Engineer: The target is cytochrome c from Gimesia, possibly a single domain of it, and the binder is a nanobody.

Target: MAPVAAKNQKKIPAQEKVSQFMQAKLDSSKQVLEGMMTEDFQQIQKGAQKLIDMSNATQWQVVEGPVFAQQSAEFRSAAKELQDYAKKKNIDGVSLSYLHLTMTCIACHKQIKKTAVVMR

Starting nanobody: DVQLVESGGGLVHPGGSLRLSCAASGRTIRDLEMGWFRQAPGKDREFVAAIIEIIDRTYYADSVQGRFTISRDNDKNSVYLQMNSLKPEDTAVYYCAAAKSLFGDFDEETADYWGRGTQVTVSS

Where is the site?

Analyst: It spans helical residues, including K17, Q20, F21 and M54, and the loops around K11 and Q61. Numbering is sequential along each chain, not an antibody scheme. Every structure and binding effect here is computed, and none is measured.

Engineer: The binder's G104, in CDR3, makes a backbone hydrogen bond to target K17. Does G104R give better affinity?

Analyst: No, predicted affinity is about equal, so the start remains the incumbent. The variant's pose is too uncertain to explain why.

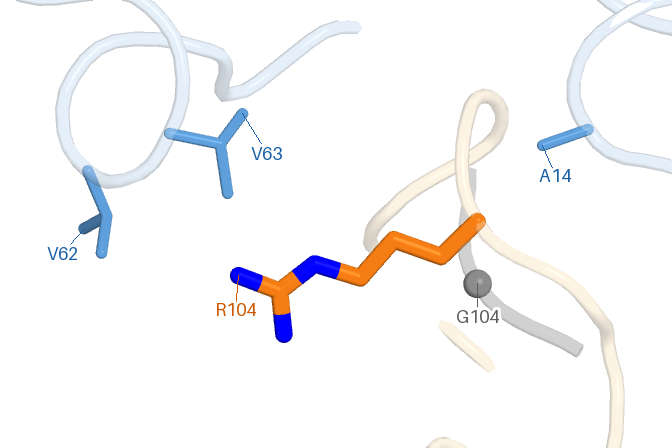
G104R near target A14, V62 and V63, with the old side chain gray, the new one orange and target residues blue. In every panel, a dashed line is a polar contact in that particular model; only those that persist from model to model count as bonds in the text.

Engineer: In CDR1, E33 forms a salt bridge with target K17, while F103 in CDR3 rests on target V18, F21, T58 and Q61. How does E33Y with F103T compare?

Analyst: It probably underperforms the incumbent, and has no reliable pose. Losing either the charge pair or the aromatic bulk could be responsible.

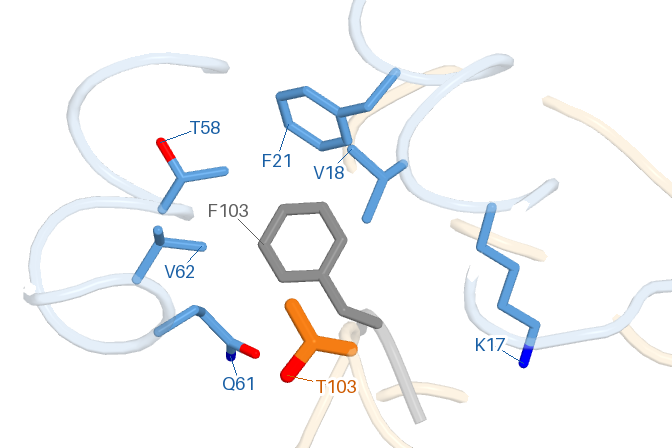
F103T, overlaid on the earlier pose, near target V18, F21, T58 and Q61.

Engineer: In CDR2, I54 contacts target F21, D53, M54 and A57, and Y59 contacts target K11 and I12. Is I54V with Y59F an improvement?

Analyst: Yes, a predicted improvement, and the new incumbent. V54 keeps the same neighbours, while F59 lies against target I12, E16, K17 and Q20. Binder R30 loses its salt bridge to target D53. Shedding the hydroxyl may let the ring settle against the helix, but neither mutation is isolated.

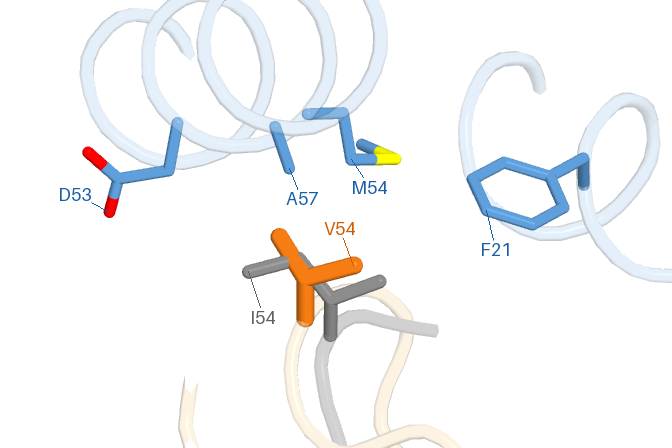
I54V beside target F21, D53, M54 and A57.

Engineer: In CDR3, L102 touches target F21 and Q61, with backbone hydrogen bonds to K17 and Q61. F106 packs against target I12 and pairs with its backbone. What is the effect of L102I with F106I?

Analyst: Predicted affinity falls sharply, and no dependable pose emerges. Isoleucine branches close to the backbone, which might disturb those bonds at either position.

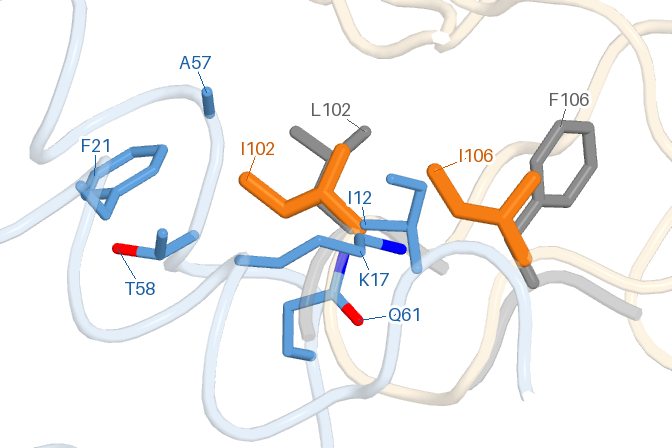
L102I and F106I near target I12, K17, F21 and Q61.

Engineer: I55 in CDR2 nestles among target Q20, F21, A24 and M54. What does I55V do?

Analyst: It greatly weakens predicted binding, leaving the pose unresolved. Valine may fill this largely hydrophobic patch less well in this loop conformation.

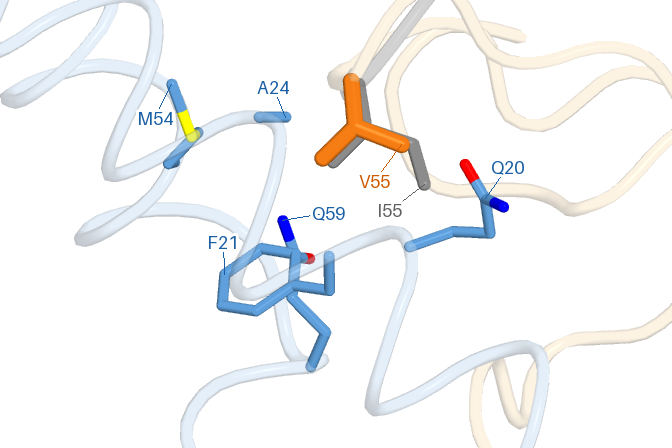
I55V beside target Q20, F21, A24 and M54.

Engineer: D105 in CDR3 now forms a salt bridge with target K11 and hydrogen-bonds to the A14 backbone. How would you categorise D105W?

Analyst: Strongly affinity-reducing in the prediction, without a trustworthy pose. Tryptophan probably forfeits both interactions and adds bulk where a small carboxylate fits.

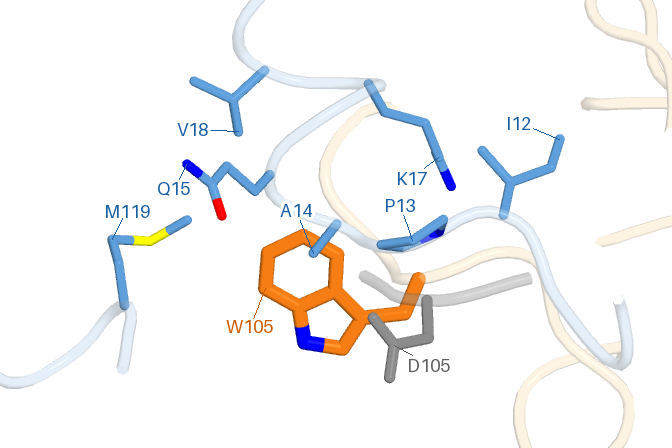
D105W, overlaid on the earlier pose, near target I12, P13, A14 and K17.

Engineer: Further along CDR3, D107 contacts target K11, and E108 grazes target K10. Does D107F with E108D give better affinity?

Analyst: No, predicted affinity is poorer, and the placement is uncertain. A large hydrophobic ring may suit these lysines badly, though the shorter acid could also contribute.

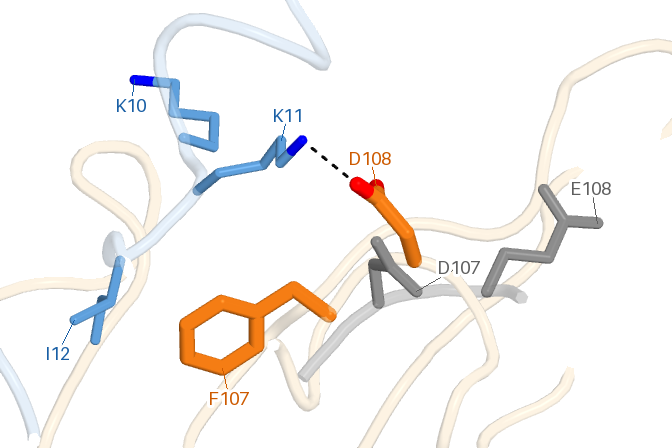
D107F and E108D near target K10, K11 and I12.

Engineer: R57 in CDR2 touches target Q20 and A24, hydrogen-bonds to Q20 and forms a salt bridge with D27. How does R57Q compare?

Analyst: It probably underperforms the incumbent. The pose is unclear, but neutral glutamine cannot keep the salt bridge, a plausible cause.

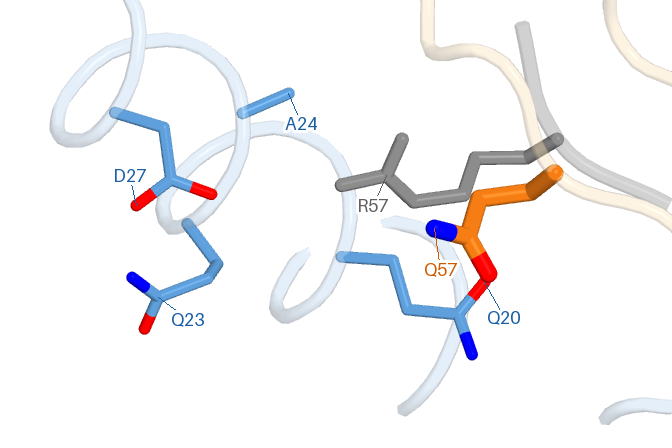
R57Q near target Q20, Q23, A24 and D27.

Engineer: Binder L102 still contacts target F21 and Q61, and both it and G104 make backbone bonds to K17. Is L102Y with G104R an improvement?

Analyst: Yes, a predicted improvement that becomes the incumbent. Both K17 bonds persist, and Y102 lies against target F21 and A57 instead of F21 and Q61. Aromatic packing may help. G104R alone was about neutral, which points toward the tyrosine, but that was in a different background.

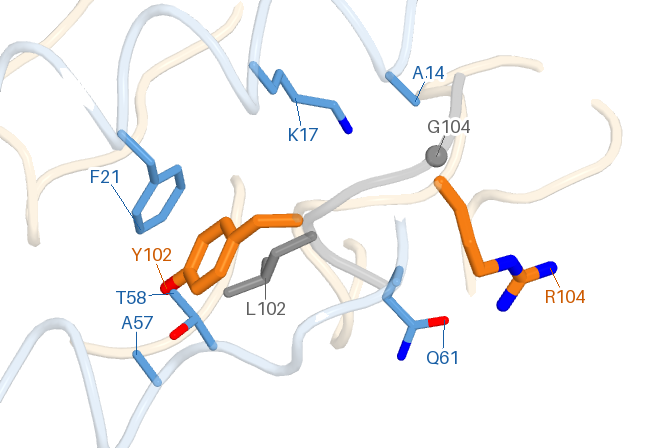
L102Y and G104R near target K17, F21, A57 and Q61.

Engineer: In this incumbent, R57 still bonds to target Q20 and D27. What is the effect of R57Q here?

Analyst: Predicted affinity decreases. Q57 touches Q20 but loses the hydrogen bond and salt bridge. Binder K100 and Y102 gain backbone bonds to target Q61, apparently too little compensation. Arginine's reach and charge seem to matter.

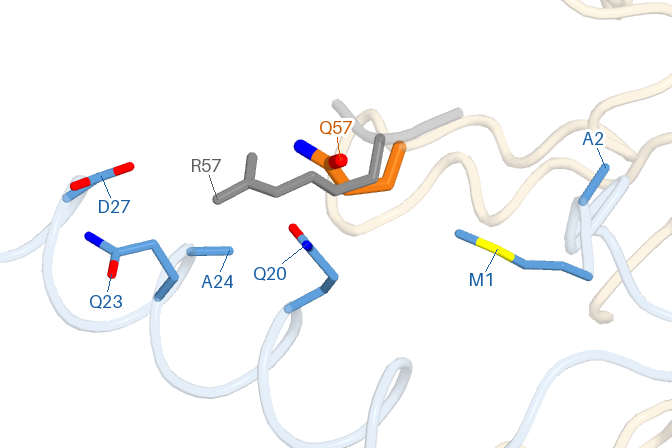
R57Q beside target Q20, Q23, A24 and D27.

Engineer: Binder D107 rests against target K11. What does D107S do?

Analyst: It strengthens predicted binding and is carried forward. S107 keeps the K11 contact, while binder K100 and Y102 gain backbone bonds to target Q61. The aspartate had no salt bridge in the preceding incumbent, so a small neutral residue may cost little and let CDR3 settle.

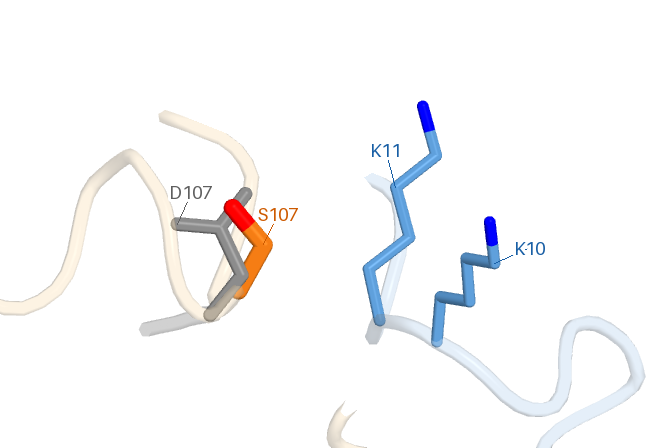
D107S beside target K10 and K11.

Engineer: In CDR2, I52 contacts target K17 and F21, D56 has no lasting contact, and F59 covers target I12, E16 and Q20. K100 in CDR3 makes that backbone bond to Q61. How would you categorise I52V, D56E, F59I and K100S together?

Analyst: Heavily affinity-reducing by prediction, with no settled pose. Smaller side chains at binder positions 52 and 59 could loosen packing, but the four mutations cannot be separated.

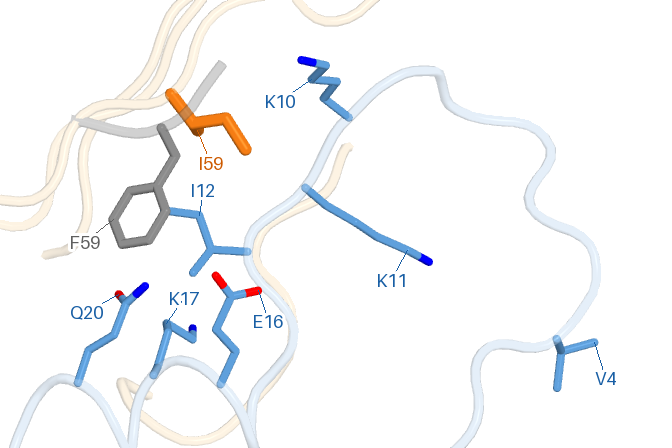
F59I near target I12, E16, K17 and Q20.

Engineer: Binder I55 still sits among target Q20, F21, A24 and M54, and F103 against target V18, F21 and T58. Does I55P with F103D give better affinity?

Analyst: No, predicted affinity is far poorer, and the pose is undetermined. Reshaping CDR2 while replacing a hydrophobic ring with a charge may be too disruptive in this background.

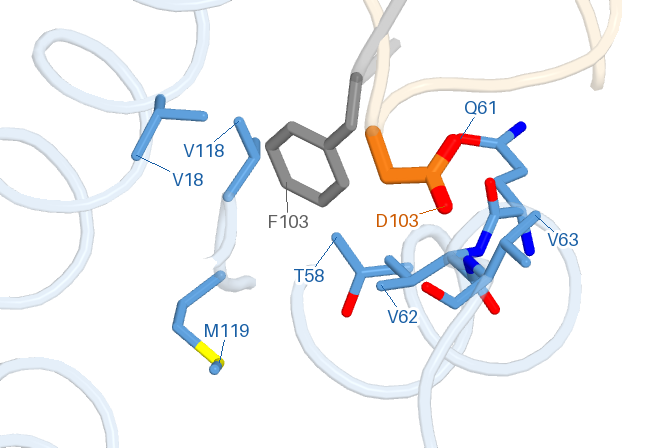
F103D, overlaid on the earlier pose, near target V18, T58, Q61, V62 and V63.

Engineer: I29 in CDR1 has no persistent target contact, and A50 in CDR2 only brushes target I12. How do I29F and A50L, together with I55P and F103D, compare?

Analyst: This variant probably outperforms the incumbent, and replaces it. D103 hydrogen-bonds to the backbone of target Q61, V62 and V63, a good match for a carboxylate. P55 contacts target F21, A24, M54 and W60, and L50 reaches target K17. Binder I52 trades K17 and F21 for W60, and binder D31 gains hydrogen bonds to target Q59.

F29 still has no steady contact. Yet I29F, A50L or both account for the reversal from the previous variant, perhaps by supporting a different arrangement of the binder's loops.

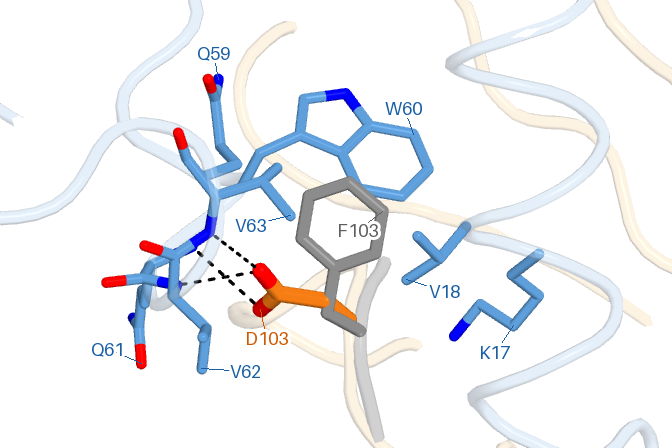
F103D beside target W60, Q61, V62 and V63.

Engineer: In CDR3, S101 touches target Q61, and D103 holds the Q61 to V63 backbone. Is S101F with D103E an improvement?

Analyst: No, a large predicted regression. F101 still touches Q61 and E103 keeps the backbone bonds, though E103 no longer packs against Q61 and binder L50 loses target K17. Extra bulk may strain the fit, but these modest contact changes hardly explain the size of the drop.

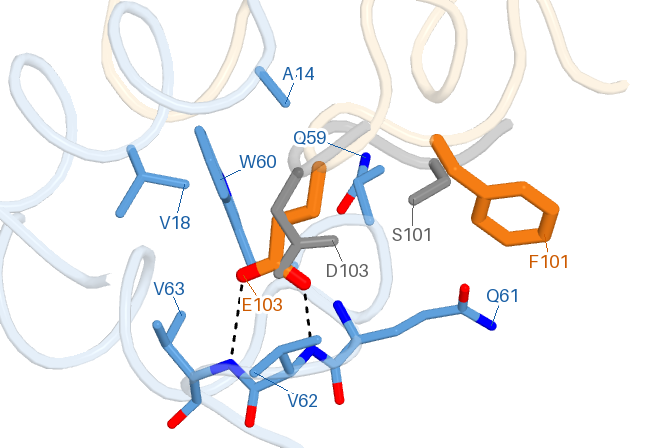
S101F and D103E near target W60, Q61, V62 and V63.

Engineer: Which design is best overall?

Analyst: The one carrying I29F, A50L, I54V, I55P, Y59F, L102Y, F103D, G104R and D107S. It has a confidently modelled interface and is predicted to bind far better than the start.

Final nanobody: DVQLVESGGGLVHPGGSLRLSCAASGRTFRDLEMGWFRQAPGKDREFVALIIEVPDRTFYADSVQGRFTISRDNDKNSVYLQMNSLKPEDTAVYYCAAAKSYDRDFSEETADYWGRGTQVTVSS

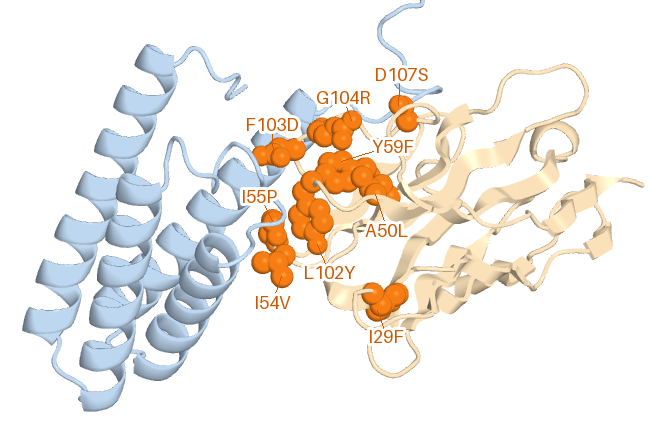
The final complex, with the target pale blue, the binder pale orange and side chains that differ from the start as orange spheres.

Engineer: What does this target want from a binder?

Analyst: The predictions favor hydrophobic CDR2 residues, V54 and P55, over the target patch around F21, M54 and W60, plus aromatic rings at binder positions 59 and 102. They favor complementary charges: binder R57 with target D27, D105 with K11, and probably E33 with K17. Binder position 107 does well small and polar. Aspartate at 103 suits the target's Q61 to V63 backbone, but it and P55 are favored only in the variant that also carries F29 and L50.

They argue against I55V, R57Q and D105W individually. Isoleucine at binder positions 102 and 106, and enlarging 101 and 103, are disfavored too, though only as pairs.